# A nanobody against a DUF2383 domain-containing protein

The surface this nanobody (VHH) covers is mostly helical, with nonpolar side chains set among polar and charged ones and a little loop alongside. It belongs to a DUF2383 domain-containing protein from Bacillota, of which the sequence shown may be a single domain.

Target: MKRDDAEVLREVQKNTEMAMKAIDTISDKVYDDDLAVQLSKQALKYSEIHNKALDRILEGKAEPYRTNNISQMMLVGGIHSNTLFNTSTSHIAEMLIQGSSRGITDMCKSLNHHERAENTSLEIAKELMDFEEKNIERLKKYL

Starting nanobody: QVQLQESGGGLVQAGGSLRLSCAASGNIFGIILMGWYRQAPGKEREFVAAILWGGLAYYADSVKGRFTISRDNAKNTVYLQMNSLKPEDTAVYYCASLPYGYWGQGTQVTVSS

This is the structural model for those sequences.
């Protein structure tokens, strides 16, 4: 598998793992039932996209992304700090929109730095970015 | 590595109930959600239910209101309570841990009419 394909797919893994961790971390602060259902669906879809990237990396005999425990702890700490005094549905939605926007930005940076990435890795990266755009649109109604 | 062990499958008459269990062991630090999938003969594997470690749950439309997923985080175990079973629920039920896609061996559920 080309180096650029593996880097793009590792970014997909990283992006989706962090997104799932964010949802899990705020899950006990979500009091709106419709939002709770939506976030559960988002977490499942992130896991499916993650596994597409992982399966492709393993088929290509490349090294998968390894979870960075320090980065996850910093994410968890940041979420707790941001929700220490405000757990309103609107604040949670704003934080999640910002997270999805950051995920799209990071994915675009990876694609711009890995221009030799090919069809399958690009399709998976595009699936993630399109999903994040839809997530942002769905979250806007809770602001 | 994560090992998943399912139990609780069997034969039941339509309208009956079963409770499936899935115990996770090994390096479970990275598990964010656990779920149940099922596969009937000649069909593709389909999603049934999932639960986040934090407690949010999601169900396929075909089982919503009949099945309940729950967790015991101290035992690293998830449960699927299946009520009002139909012949259409006949399948091998698989436990999965995510994001890394570890799967159990499956447990047969057979619902007779």
């Amino acid at each position: 598998m080309k180096r650029d394909d593996a880097e793009v797919l590792r970014e997909v893994q990283k992006n989706t793992e962090m997104a799932m961790k964010a949802i899990d971390t705020i899950s006990d602060k979500v009091y709106d039932d419709d939002l709770a259902v939506q976030l559960s669906k988002q977490a499942l879809k992130y896991s499916e996209i993650h596994n597409k990237a992982l399966d492709r990396i393993l088929e290509g005999k490349a090294e998968p992304y390894r979870t960075n425990n320090i980065s996850q702890m910093m994410l968890v700490g940041g979420i707790h700090s941001n929700t220490l005094f405000n757990t309103s549905t609107s604040h949670i939605a704003e934080m999640l929109i910002q997270g999805s926007s950051r995920g799209i930005t990071d994915m675009c940076k990876s694609l711009n730095h890995h221009e030799r990435a090919e069809n399958t890795s690009l399709e998976i990266a595009k699936e993630l970015m399109d999903f994040e755009e839809k997530n942002i649109e769905r979250l806007k109604k809770y602001l | 590595q994560v090992q998943l062990q399912e139990s609780g499958g069997g034969l039941v008459q339509a309208g009956g109930s079963l409770r499936l269990s899935c115990a996770a062991s090994g390096n479970i630090f990275g598990i964010i959600l656990m779920g149940w999938y099922r596969q009937a003969p000649g069909k593709e594997r389909e999603f049934v239910a999932a639960i986040l470690w934090g407690g949010l749950a999601y169900y396929a439309d075909s089982v919503k209101g009949r099945f309940t997923i729950s967790r015991d985080n101290a035992k690293n175990t998830v449960y699927l309570q299946m009520n009002s079973l139909k012949p259409e629920d006949t399948a091998v039920y698989y436990c999965a841990s995510l994001p890394y896609g570890y799967w159990g061996q499956g447990t047969q559920v057979t619902v007779s009419s």

Residues are numbered sequentially along each chain, not by an antibody scheme, and CDR1, CDR2 and CDR3 are the nanobody's binding loops. Every structure and effect described here is computed, and none has been confirmed by experiment.

Each candidate makes one replacement in the nanobody and is compared with the current lead, which at first is the starting design. A replacement is carried forward only if it brings a predicted gain.

## Ile32→Thr

What happens when this CDR1 isoleucine becomes a smaller, polar threonine?

Prediction: The replacement is expected to hurt. Ile32 rests against the target's Met20, Lys21 and Asp24, whereas the threonine candidate cannot be placed reliably on the target. Threonine keeps the branched shape but offers less hydrocarbon, which may suit the methionine and the stem of the lysine less well.

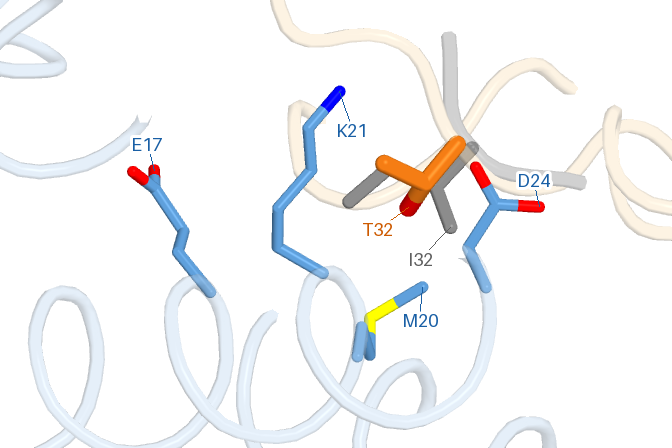
Ile32→Thr near the target's Met20, Lys21 and Asp24, with the old side chain in gray, the new one in orange and target residues in blue. The close-ups each come from a single predicted structure, whose polar contacts are dashed; the description keeps to bonds found in a majority of the models.

## Leu98→Asn

How does an amide of similar size compare with this CDR3 leucine?

Prediction: It brings a loss. Leu98 lies against the target's Ser47. Asparagine could in principle hydrogen bond to a serine, but this candidate's position is too uncertain to show such a bond. The leucine's nonpolar shape may matter more than a polar match.

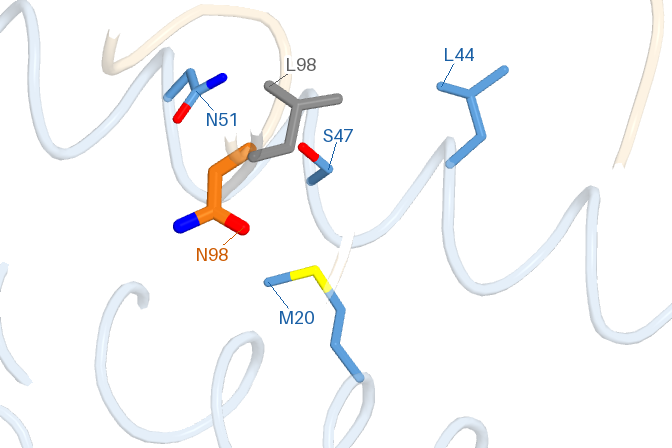
Leu98→Asn with the target's Met20, Leu44, Ser47 and Asn51.

## Leu52→Met

What follows from trading a branched CDR2 side chain for an unbranched one?

Prediction: Methionine is expected to hurt. Leu52 meets the target's small Ala43, and no dependable arrangement emerges once it is replaced. Both residues are hydrophobic, so the likely difference is shape or methionine's greater flexibility.

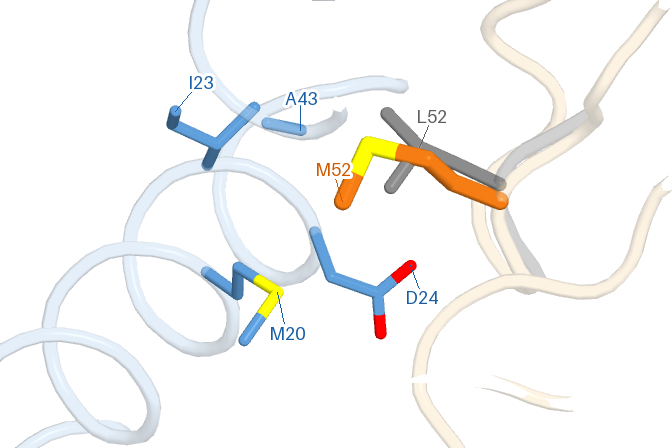
Leu52→Met beside the target's Met20, Ile23, Asp24 and Ala43.

## Tyr100→Phe

What is the effect of removing the hydroxyl from this CDR3 ring?

Prediction: A loss results. In the current lead, Tyr100 hydrogen bonds to the target's Glu17 and Thr67 and leans on Glu17 and His50. Phenylalanine keeps the ring but has no side-chain group for such bonds. That is a plausible cause, although the candidate's own contacts are unresolved.

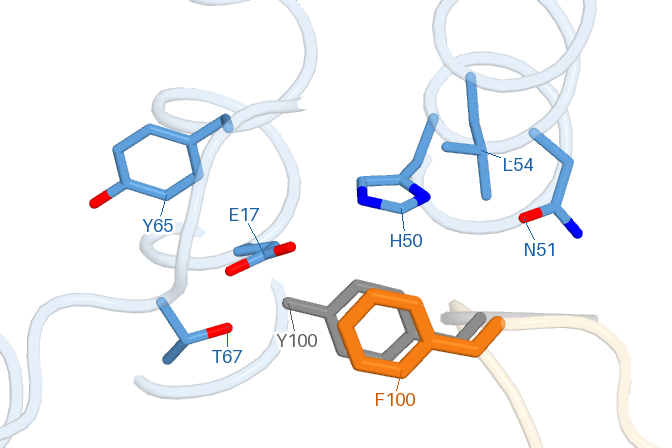
Tyr100→Phe among the target's Glu17, His50, Leu54 and Thr67.

## Leu33→Thr

How does threonine fare in place of this CDR1 leucine?

Prediction: The loss is large. Leu33 forms a leucine-to-leucine contact with the target's Leu44, which the binder's Phe47 and Tyr58 also touch. A shorter, polar residue probably leaves this hydrophobic cluster incomplete, and the modelled complex is no longer well defined.

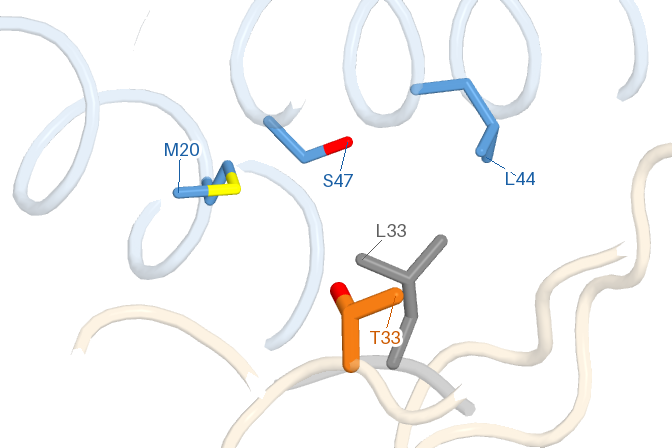
Leu33→Thr near the target's Met20, Leu44 and Ser47.

## Leu98→Val

What if position 98 stays nonpolar but becomes shorter?

Prediction: Valine is expected to hurt badly. Leucine reaches the target's Ser47, while the valine candidate has no trustworthy placement. Valine branches closer to the backbone and may fall short or alter the loop. Together with the asparagine result, this suggests that both shape and nonpolar character count.

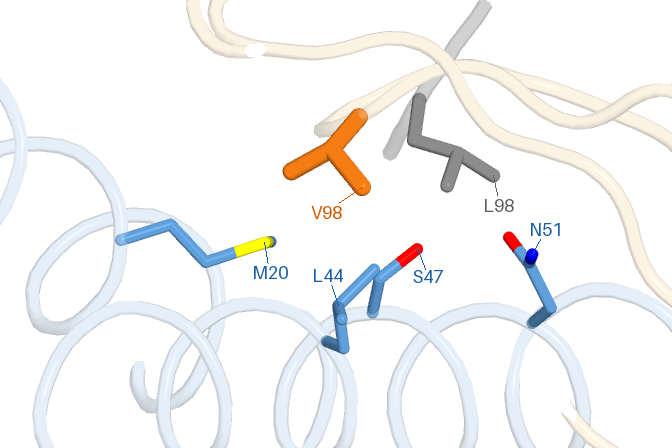
Leu98→Val with the target's Met20, Leu44, Ser47 and Asn51.

## Gly54→Asn

What does adding a polar side chain to this CDR2 glycine do?

Prediction: It causes a large loss. The backbone of Gly54 hydrogen bonds to the target's Asp24 and Ser27, and with asparagine the docking becomes uncertain. Glycine allows a close approach and unusual backbone angles, either of which a side chain could disturb.

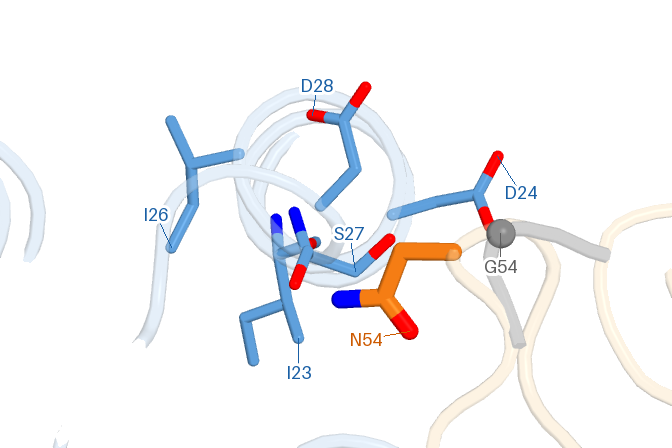
Gly54→Asn, laid onto the earlier design's pose, near the target's Asp24, Ser27 and Asp28.

## Tyr100→Lys

How does a positive charge compare with the tyrosine at position 100?

Prediction: This candidate shows a loss. Lysine might pair with the target's Glu17, but there is no credible geometry to support that idea. It also gives up the ring that lies on the target's His50. Since phenylalanine falls short too, tyrosine's combination of ring and hydroxyl seems to suit the site.

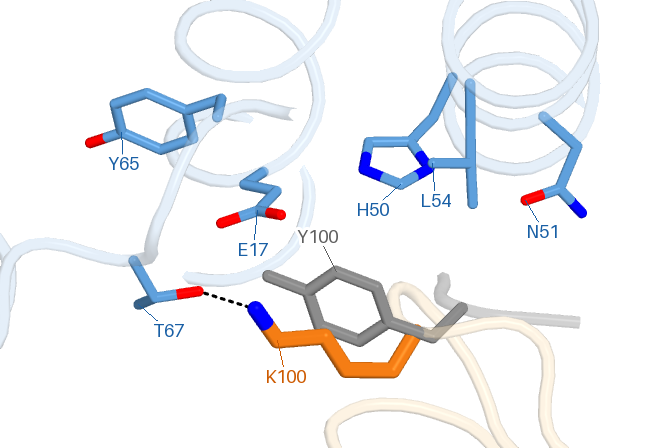
Tyr100→Lys among the target's Glu17, His50, Leu54 and Thr67.

## Leu98→Tyr

What happens with a large aromatic residue at position 98?

Prediction: Tyrosine is expected to hurt. The candidate does not settle clearly enough to show what succeeds leucine's contact with the target's Ser47. Polar, shorter and bulkier alternatives all do worse, which points to a fairly specific fit for leucine in this version of CDR3.

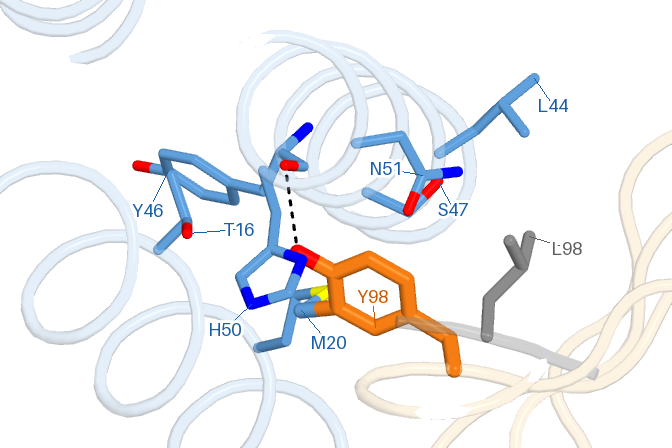
Leu98→Tyr near the target's Met20, Tyr46, Ser47, His50 and Asn51.

## Leu56→Ile

What comes of swapping this CDR2 leucine for its isomer?

Prediction: A large loss follows. Leu56 sits against the target's Ser27 and Ala36, while the isoleucine candidate's orientation is left in doubt. The two residues have the same size and similar hydrophobicity, so moving the branch toward the backbone presumably affects the fit or the loop's shape.

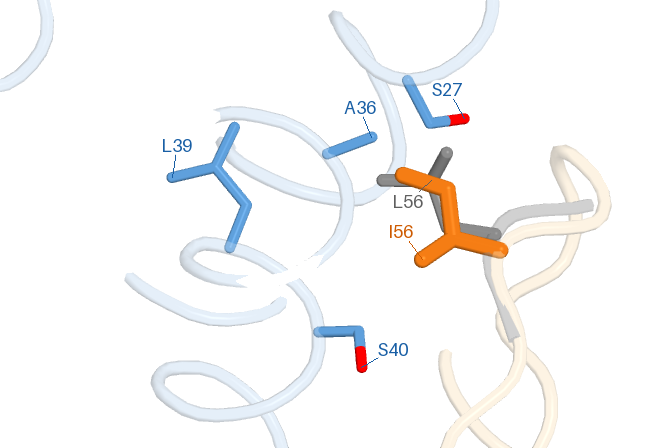
Leu56→Ile beside the target's Ser27, Ala36, Leu39 and Ser40.

## Phe29→Ser

How does the design respond when a CDR1 phenylalanine becomes serine?

Prediction: The gain is large, and this candidate becomes the current lead. Neither residue at position 29 makes a lasting contact with the target. Elsewhere, the binder's Tyr58 now reaches the target's Val37. The contacts do not really explain a gain this size, though an indirect effect on the shape of CDR1 is possible.

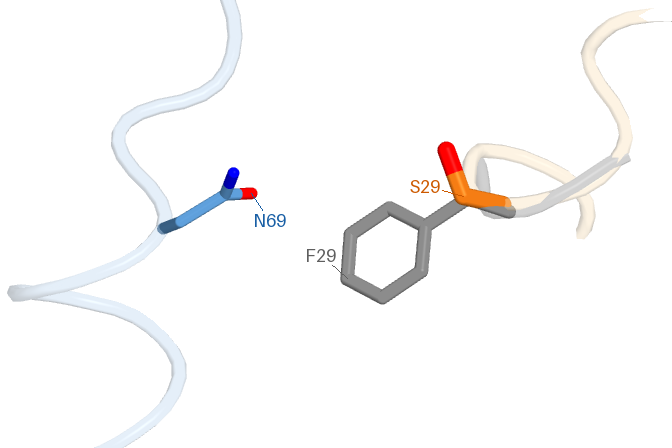
Phe29→Ser, shown with the target's Asn69.

## Trp53→Arg

What does arginine do in place of this CDR2 tryptophan?

Prediction: It is expected to hurt, so the Ser29 design remains the current lead. Trp53 bonds to the target's Asp24 through its backbone. Arginine forms a salt bridge with Asp24, but also brings its positive charge near the target's Lys21.

Three other contacts disappear: the binder's Leu52 leaves Asp24, Gly54 loses its bond to Ser27, and Tyr58 leaves Val37. Repulsion and these shifts together appear to outweigh the new charge pair.

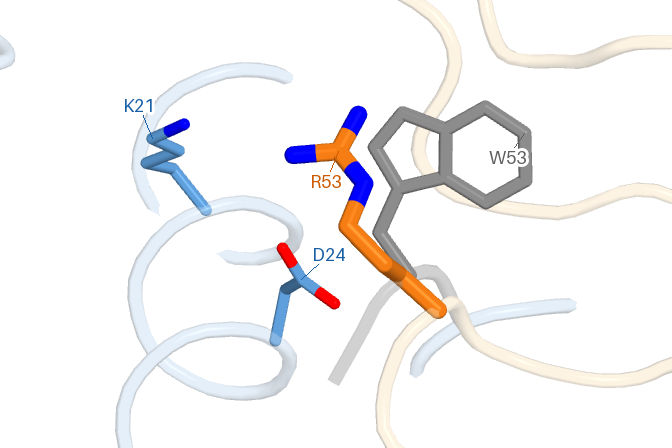
Trp53→Arg beside the target's Lys21 and Asp24.

## Leu52→Met with Ser29 in place

How does methionine at position 52 fare in the current lead?

Prediction: Here the loss is large. Leu52 now touches the target's Asp24 and Ala43, and methionine keeps both while adding Ile23. The wider reach brings no benefit, and the contacts alone do not say why. Losses in both backgrounds suggest a preference for leucine's compact, branched shape.

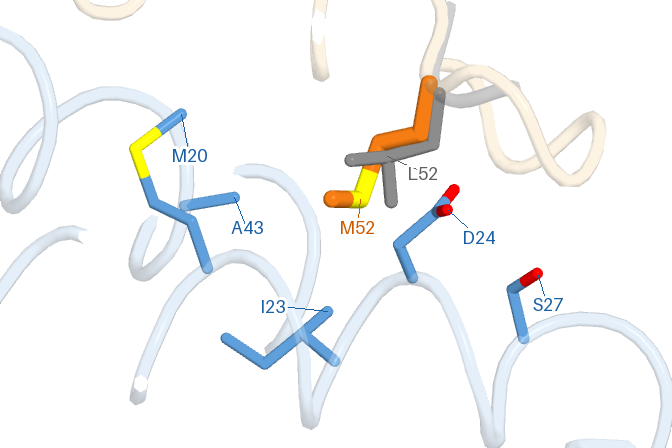
Leu52→Met near the target's Ile23, Asp24 and Ala43.

## Gly54→Ala

What is the effect of a single methyl group at position 54?

Prediction: Alanine is expected to hurt. Its backbone still hydrogen bonds to the target's Asp24, but glycine's bond to Ser27 is gone. As with asparagine, a side chain here may crowd the target or strain the loop.

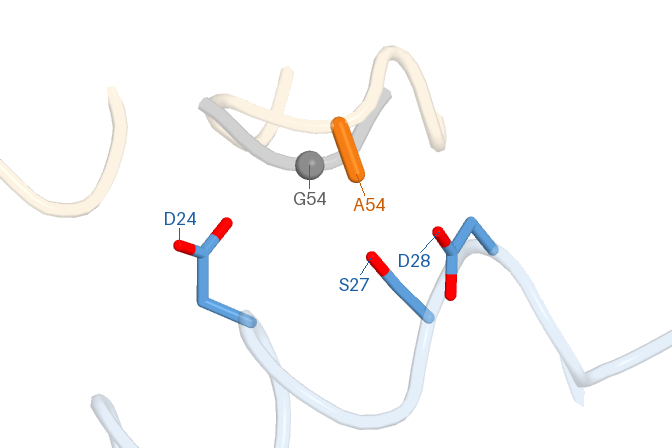
Gly54→Ala with the target's Asp24, Ser27 and Asp28.

## Pro99→Phe

What happens when this CDR3 proline gives way to an aromatic ring?

Prediction: The replacement yields a gain and joins Ser29 in the current lead. Proline lies against the target's Met20 and His50, with backbone hydrogen bonds to His50 and Asn51. Phenylalanine keeps the Met20 and His50 interactions and spreads onto Thr16, Glu17 and Ser47, while the binder's Leu98 backbone takes over the bond to Asn51.

In exchange, the binder's Leu98 no longer rests on Ser47, Tyr100 no longer leans on Glu17, and Gly54 loses its bond to Ser27. The broad ring probably covers enough helical surface to more than compensate.

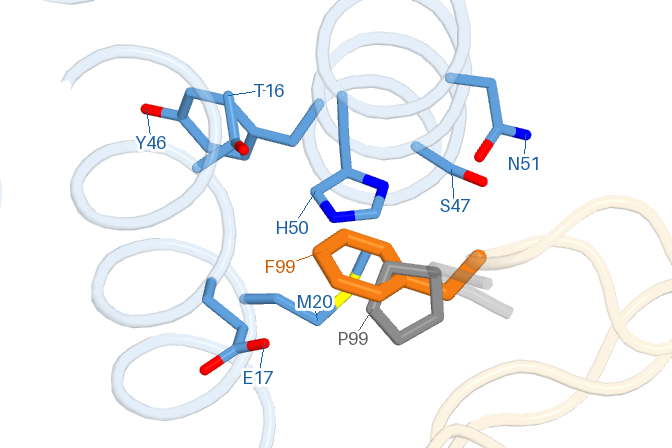
Pro99→Phe among the target's Thr16, Glu17, Met20, Ser47, His50 and Asn51.

## Gly101→Glu

How does an acidic side chain fare in place of this CDR3 glycine?

Prediction: Glutamate is expected to help, and it is carried forward. Both residues only graze the target's Asn51, and the binder's Tyr100 loses its hydrogen bond to the target's Glu17. These contacts do not account for the gain. One possibility is that replacing a flexible glycine steadies the loop.

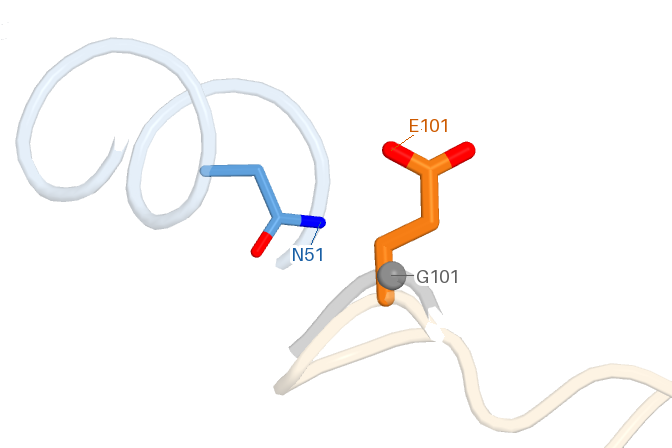
Gly101→Glu near the target's Asn51.

## The final design

The best design carries Phe29→Ser + Pro99→Phe + Gly101→Glu. It shows a large predicted gain over the start, and its interface is modelled with confidence.

Final nanobody: QVQLQESGGGLVQAGGSLRLSCAASGNISGIILMGWYRQAPGKEREFVAAILWGGLAYYADSVKGRFTISRDNAKNTVYLQMNSLKPEDTAVYYCASLFYEYWGQGTQVTVSS

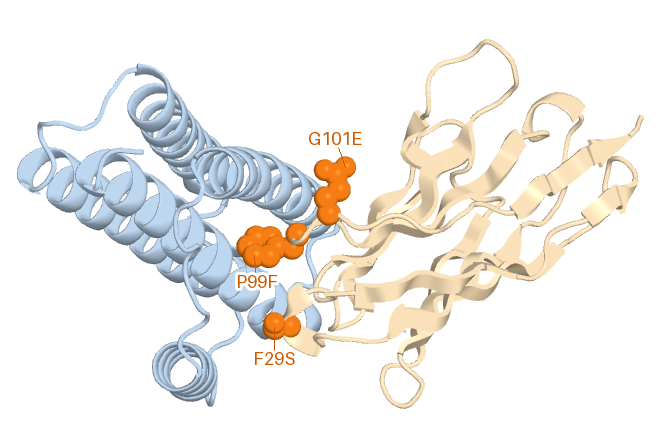
The whole final complex, with the target in pale blue, the binder in pale orange and the side chains that differ from the start as orange spheres.

## What this target wants from a binder

The predictions favor well-fitted nonpolar side chains along the helices. The binder's Ile32 covers the target's Met20, Lys21 and Asp24, and Leu33 meets Met20, Ala43 and Leu44. Framework Phe47 and CDR2 Tyr58 also gather around the target's Leu44, with Tyr58 extending to Val37, Ser40 and Lys41, although neither binder position is varied here.

In CDR2, the predictions favor leucine at 52, against the target's Asp24 and Ala43, and at 56, against Ser27 and Ala36. Trp53 and Gly54 hold the target's Asp24 through backbone hydrogen bonds, and position 54 does best without a side chain.

In CDR3, they favor a broad aromatic ring at 99, spanning the target's Thr16, Glu17, Met20, Ser47 and His50. Leucine is preferred at 98 and tyrosine at 100, though their alternatives are tested only in the starting design. In the final one, Leu98 bonds to the target's Asn51 through its backbone, and Tyr100 lies on His50 and Leu54 without its earlier hydrogen bonds. Ser29 and Glu101 are also favored, despite having little or no direct contact.

The replacements expected to hurt include threonine at binder positions 32 and 33, a side chain at 54, and arginine at 53, close to the target's Lys21. Even conservative swaps of the leucines at 52, 56 and 98 bring predicted losses, so matching hydrophobicity without matching shape appears insufficient on this surface.